The target was the death domain of NF-κB p105 (UniProt P19838).

Target sequence: QGDMKQLAEDVKLQLYKLLEIPDPDKNWATLAQKLGLGILNNAFRLSPAPSKTLMDNYEVSGGTVRELVEALRQMGYTEAIEVIQAAS

Starting antibody Fv, with heavy (HC) and light (LC) chains each numbered sequentially: VH: QVQLVESGGGVVQPGRSLRLSCAASGFTFSDYAMYWVRQAPGKGLEWVAVILWDGSQKYHADSVKGRFTISRDNSKITLYLQMNSLRTEDTAVYYCARFNTGSDAFDIWGQGTLVTVSS VL: DIVMTQSPLSLTVTPGEPASISCRSSQSLLHSHGLNYLDWYLQKPGQSPQVLISYGTDRASGVPDRFSGSGSGTDFTLKISRVEAEDVGVYYCMQALKIPYTFGPGTKVDIR

A model of the two together, with the target as the first chain:
Amino acid sequence: QGDMKQLAEDVKLQLYKLLEIPDPDKNWATLAQKLGLGILNNAFRLSPAPSKTLMDNYEVSGGTVRELVEALRQMGYTEAIEVIQAAS
Amino acid sequence: QVQLVESGGGVVQPGRSLRLSCAASGFTFSDYAMYWVRQAPGKGLEWVAVILWDGSQKYHADSVKGRFTISRDNSKITLYLQMNSLRTEDTAVYYCARFNTGSDAFDIWGQGTLVTVSS
Amino acid sequence: DIVMTQSPLSLTVTPGEPASISCRSSQSLLHSHGLNYLDWYLQKPGQSPQVLISYGTDRASGVPDRFSGSGSGTDFTLKISRVEAEDVGVYYCMQALKIPYTFGPGTKVDIR
């Protein structure tokens, strides 16, 4: 089962922090693009918590953990992948 | 109120060392990347160094690499800049700055501390 | 390193009149995810810098709407629709796309 609801809240909190990095190639905006949500970056940047807003939007739209890991892999974000895989 | 306060500036001879401190208050220090930015008298702004929230990654400008070391102590809520082998061209006001990764901008700056390197 | 330039380097404005400052970068600041990594800062006399604009266009909290940013890629503009006495200072653009982050040389704005 790959539903985002399967991720523990502490894993999600770790992911939010990892996506709040001063590296545009590994931040929430690039993740949004890889997840097909890039057009919403103009809205996400207005949020006080862009990474959480992105991840909430992804979860509500039925996003899967498998697709999330693939997006992180395309970003080369090994550290973020490890956080998810350690929880499974 | 969110605040950054630098200290440790002064007048030193070339080749000597100084350690700058930046005390933070009013926000969760460990959530932010922190930066040093300097401004030579009458000149523009120059980025000096960055340290990520947990201290795991540090980067320095080429002009100071090998001489300056950024560090942080999250339990003391303090950012540091160790400046070794100081040169006259290092004379500047040194600012610490908080980087907001939601906006990718320096949203909080300290008042600065003056370092003068002269013989 | 990404080189940032500004024009003019100095300007004097009659109070209540508009001002316009140009910033150019040696490389595009538009990331493939659609955001421009360009900030504007104001340093008032005797003060530390303060952010005015992020992502080329977004006013920071508390910044009056007479300040507006525009542009994309390599060419950016900061406009002040009606300059006031409190707007005196040096305006810097900065790229936040790649380390080392680099600033423009600054534009000094004064009033007559």

All complexes were modeled, and the binding outcomes drawn from them were predictions rather than measurements.

## Variant 1: LC H33T

LC His33 lay against target Pro24, Ala29, Thr30 and Gln33, hydrogen-bonding to Thr30 and, through its backbone, to Asn41. Replacement with threonine was predicted to weaken binding greatly. No reliable bound arrangement emerged, but the short, branched side chain may have been unable to reproduce the bonding to Thr30.

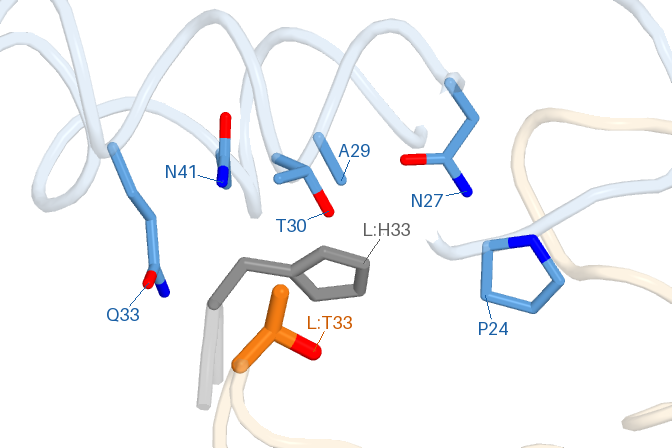
LC H33T, with the old side chain gray, the new one orange, and target residues including Ala29, Thr30 and Asn41 blue. Here and below, any dashes link polar atoms that lie close in one sampled model; only those that persist from model to model count as bonds in the text.

## Variant 2: LC S32N

The backbone of LC Ser32 hydrogen-bonded to target Gln33. Asparagine left predicted binding essentially unchanged, so the starting design remained the baseline. The bond persisted, presumably because it did not depend on the side chain.

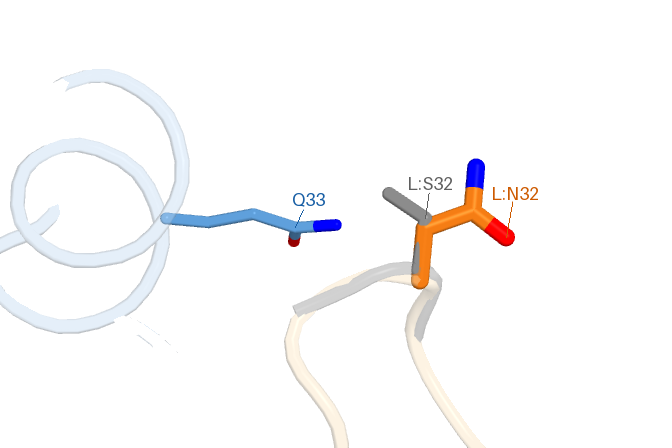
LC S32N beside target Gln33.

## Variant 3: HC S30E and LC H31K

HC Ser30 made a backbone hydrogen bond to target Lys17, while LC His31 rested on target Pro24 and hydrogen-bonded to Asp25. Together, the replacements were predicted to weaken binding severely. The complex could not be modeled with confidence. A flexible lysine may have substituted poorly for the histidine ring, but neither replacement was tested alone.

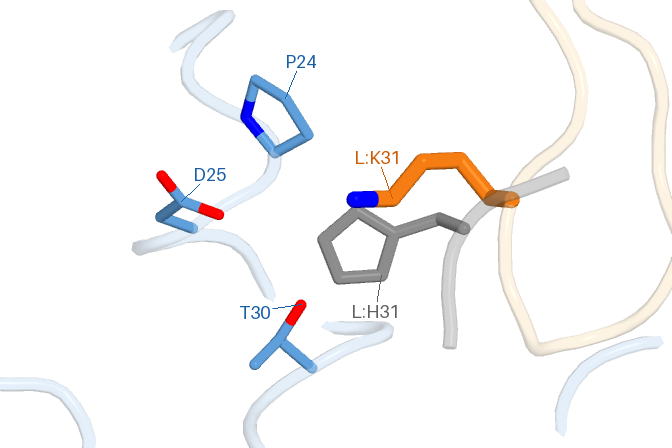
LC H31K with target Pro24, Asp25 and Thr30.

## Variant 4: LC T57S and LC I99R

LC Thr57 hydrogen-bonded to target Arg45, and LC Ile99 had no consistent target contact. This pair was predicted to strengthen binding, and both replacements entered the baseline. Serine preserved the hydrogen bond, while arginine only grazed target Pro22. These contacts did not explain the gain, although new packing elsewhere, including HC Ala33 against Pro22, may have contributed.

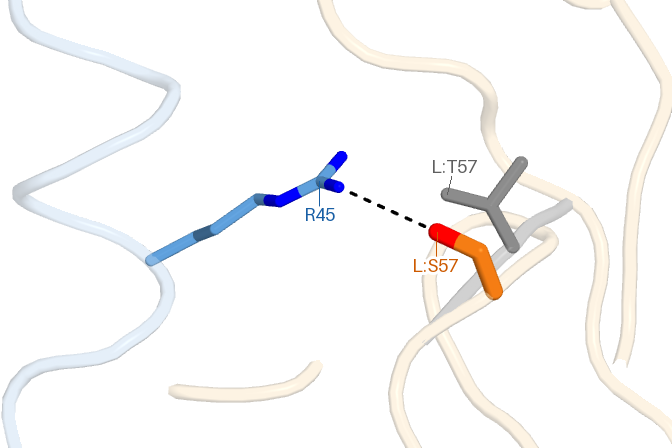
LC T57S beside target Arg45.

## Variant 5: HC T101F and LC R99V

HC Thr101 contacted target Glu20, Ile21 and Pro22 and hydrogen-bonded to the Glu20 backbone; LC Arg99 just brushed Pro22. Binding was predicted to weaken with these replacements. Phenylalanine kept the packing and made a backbone hydrogen bond to target Trp28, but lost the bond to Glu20, while valine remained peripheral. HC Ser30, Ala33 and Leu52 lost contacts, suggesting that the ring crowded the site, though its effect was not isolated.

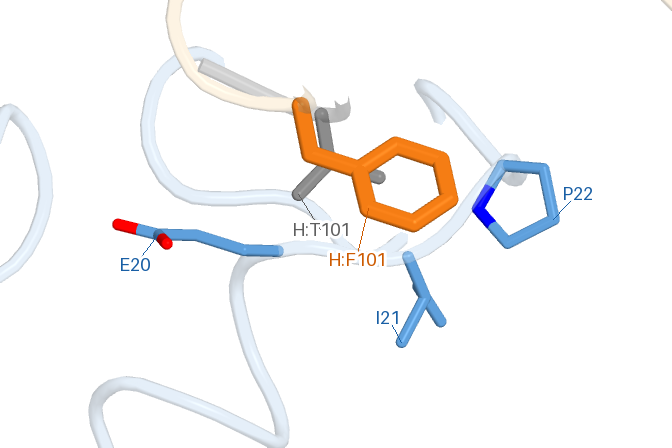
HC T101F with target Glu20, Ile21 and Pro22.

## Variant 6: HC A33F and HC T101F

HC Ala33 touched target Pro22, within the stretch also held by HC Thr101. Placing phenylalanine at both positions was predicted to weaken binding sharply. HC Phe33 reached Ile21 and Pro22, but HC Leu52 lost both, and HC Phe101 touched only Glu20. Two large rings probably exceeded the space around this target loop.

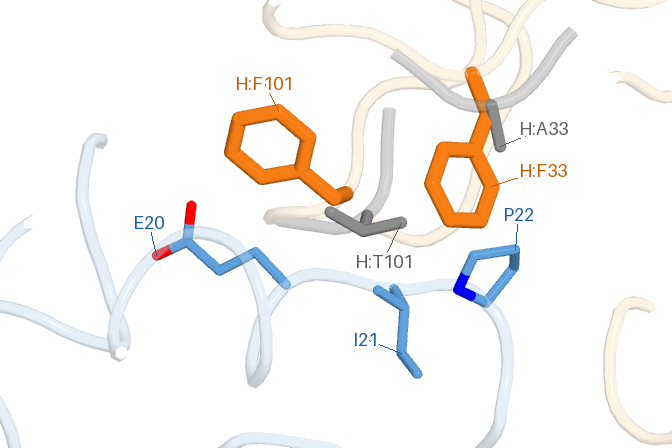
HC A33F and HC T101F with target Glu20, Ile21 and Pro22.

## Variant 7: HC A33L

Here only HC Ala33, which met target Pro22, was replaced. Leucine was predicted to weaken binding. It still touched Pro22, but HC Leu52 again lost Ile21 and Pro22, and HC Ser30 lost its bond to target Lys17. Extra bulk at this position apparently displaced useful neighbors.

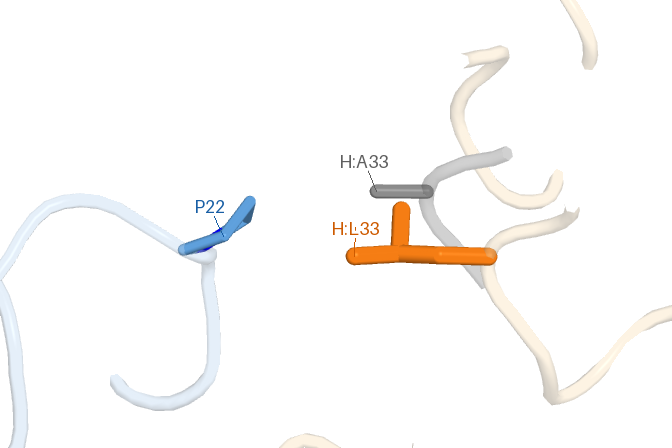
HC A33L beside target Pro22.

## Variant 8: HC F99H and HC T101A

HC Phe99 sat against target Pro22, and HC Thr101 spanned Glu20 to Pro22, bonding to the Glu20 backbone. The combination was predicted to strengthen binding greatly and became the baseline. Histidine contacted both Ile21 and Pro22. Alanine gave up the Glu20 bond, but touched target Glu20 and Pro50 and made a backbone hydrogen bond to Trp28. Smaller side chains may have let the HC loop seat more closely, although the two contributions could not be separated.

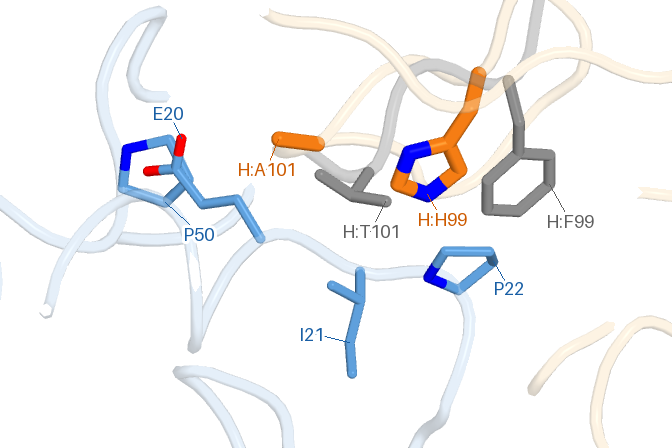
HC F99H and HC T101A with target Glu20, Ile21, Pro22 and Pro50.

## Variant 9: LC H33D

LC His33 still hydrogen-bonded to target Thr30 and Asn41 and lay against Pro24, Ala29, Thr30 and Gln33. With aspartate, binding was predicted to weaken. Packing against Ala29 and Thr30 survived, as did the backbone bond to Asn41, but hydrogen bonding to Thr30 vanished. The site probably favored a hydrogen-bond donor, which a carboxylate could not supply.

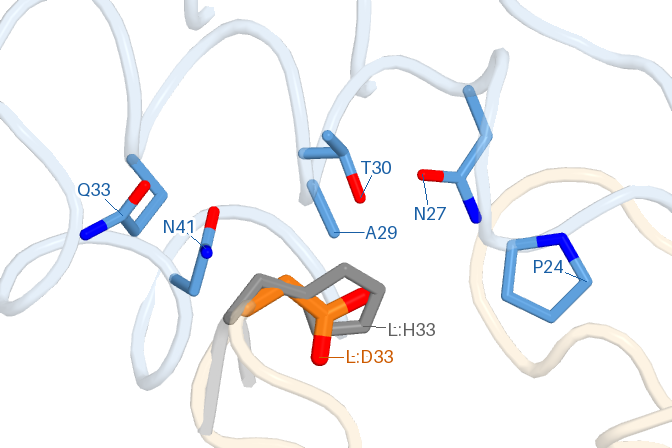
LC H33D near target Ala29, Thr30, Gln33 and Asn41.

## Variant 10: LC A96Y

LC Ala96 made only glancing contact with target Pro24. Its replacement by tyrosine was predicted to weaken binding. The ring gained no firmer contact, and the interface shifted: new hydrogen bonds formed elsewhere, but HC His99 lost target Ile21, and HC Ala101 lost Glu20 and Trp28. The added bulk likely disturbed this HC loop.

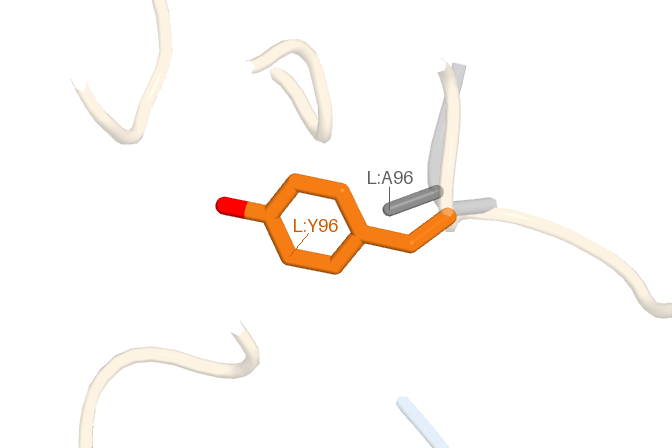
The LC A96Y replacement in close-up.

## Variant 11: LC H33N

Asparagine next replaced LC His33, the hydrogen-bond partner of target Thr30 and Asn41. It was predicted to strengthen binding and joined the baseline. Like aspartate, it touched Ala29 and Thr30 and kept the backbone bond to Asn41, but it also hydrogen-bonded to Thr30. Given their similar shapes, the neutral amide and its donor group probably explained the advantage over aspartate. The contacts did not clearly explain the advantage over histidine.

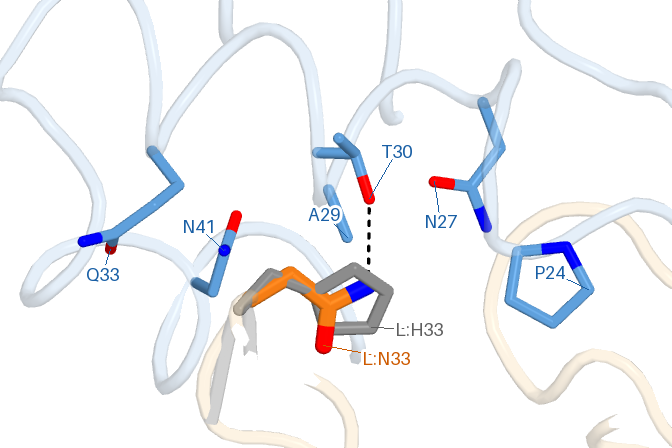
LC H33N near target Ala29, Thr30, Gln33 and Asn41.

## Variant 12: LC S32Y

In this baseline, LC Ser32 only skimmed target Gln33. Tyrosine made no appreciable difference to predicted binding and was not retained. It lay against target Gln33 and Lys34, but covering these flexible, polar residues probably offered little benefit.

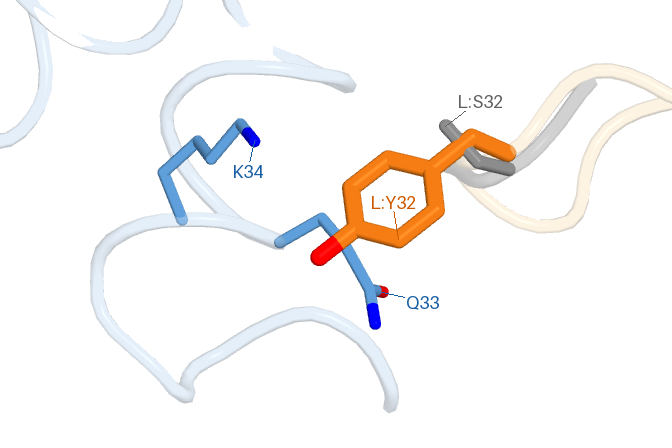
LC S32Y with target Gln33 and Lys34.

## Variant 13: LC L35W

LC Leu35 rested against target Arg45. Introducing tryptophan was predicted to weaken binding. The indole reached target Trp28, Ala29 and Asn41 as well as Arg45, but LC Asn33 lost its backbone bond to Asn41. Broader packing seemingly came at the expense of the LC loop's fit.

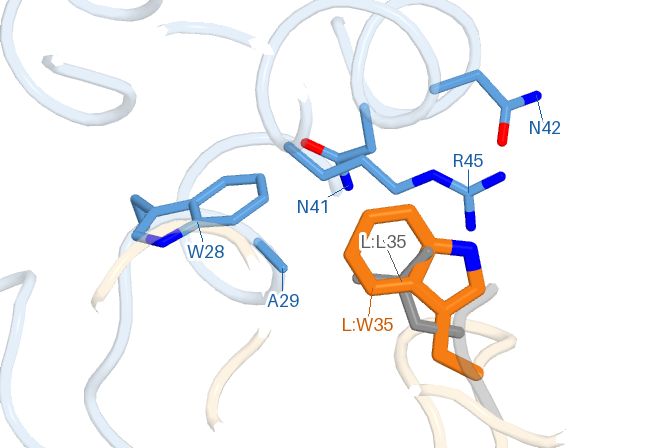
LC L35W with target Trp28, Ala29, Asn41 and Arg45.

## Variant 14: HC W53L and LC H31Q

HC Trp53 covered target Lys17, Leu18 and Ile21, while LC His31 touched target Pro24 and Thr30 and hydrogen-bonded to Asp25. The two replacements were predicted to weaken binding. Leucine reached only Lys17, whereas glutamine kept Pro24 and hydrogen-bonded to Asp25 and Thr30. Reduced hydrophobic coverage was a plausible cause, although either replacement could have been responsible.

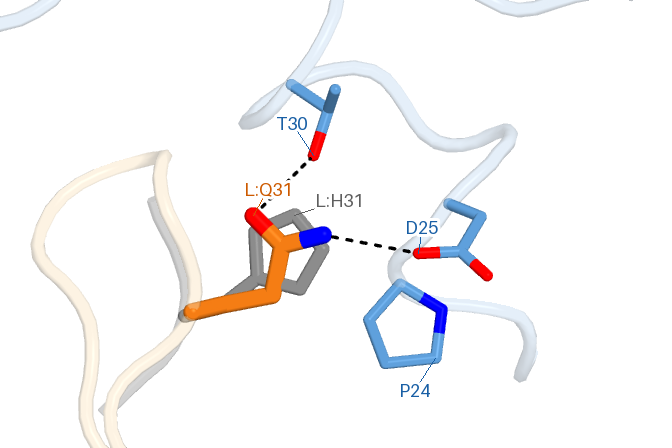
LC H31Q with target Pro24, Asp25 and Thr30.

## The resulting design

The best design was variant 11, carrying HC F99H and T101A with LC H33N, T57S and I99R. Collectively, these were predicted to strengthen binding greatly over the start.

Final sequence: VH: QVQLVESGGGVVQPGRSLRLSCAASGFTFSDYAMYWVRQAPGKGLEWVAVILWDGSQKYHADSVKGRFTISRDNSKITLYLQMNSLRTEDTAVYYCARHNAGSDAFDIWGQGTLVTVSS VL: DIVMTQSPLSLTVTPGEPASISCRSSQSLLHSNGLNYLDWYLQKPGQSPQVLISYGSDRASGVPDRFSGSGSGTDFTLKISRVEAEDVGVYYCMQALKRPYTFGPGTKVDIR

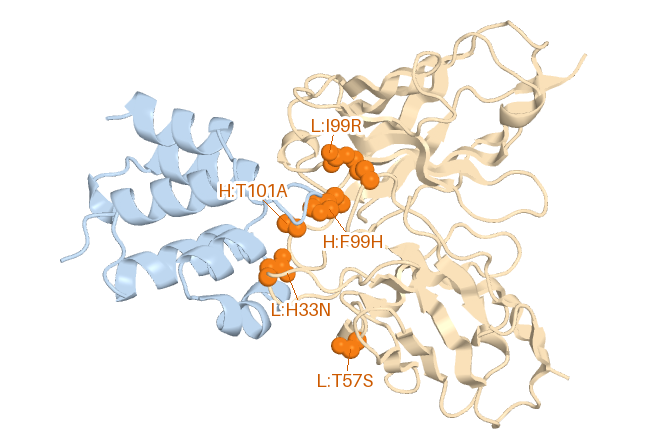
The final complex, with the target pale blue, the binder pale orange and the replaced side chains as orange spheres.

The predictions favored a close, uncrowded fit around the target loop from Glu20 to Pro22: small alanines at HC 33 and 101, histidine at HC 99 and hydrophobic HC Leu52. Nearby, the broad ring of HC Trp53 covered target Leu18 and Ile21, and acidic HC Asp31 paired with Lys17.

On the LC, they favored a neutral hydrogen-bond donor able to reach target Thr30 from position 33, preferably asparagine. The polar rings of LC His31 and Tyr37 met target Pro24, while LC Leu35, Tyr55 and acidic Asp58 engaged target Arg45. LC 32 tolerated both alternatives tried.

The predictions disfavored threonine or aspartate at LC 33 and added bulk at HC 33, LC 35 or LC 96. Phenylalanine at HC 101, leucine at HC 53, glutamate at HC 30 and replacements of LC His31 also warranted caution, though each was tested only in combination. Extra contacts generally did not help when they cost neighboring residues their own.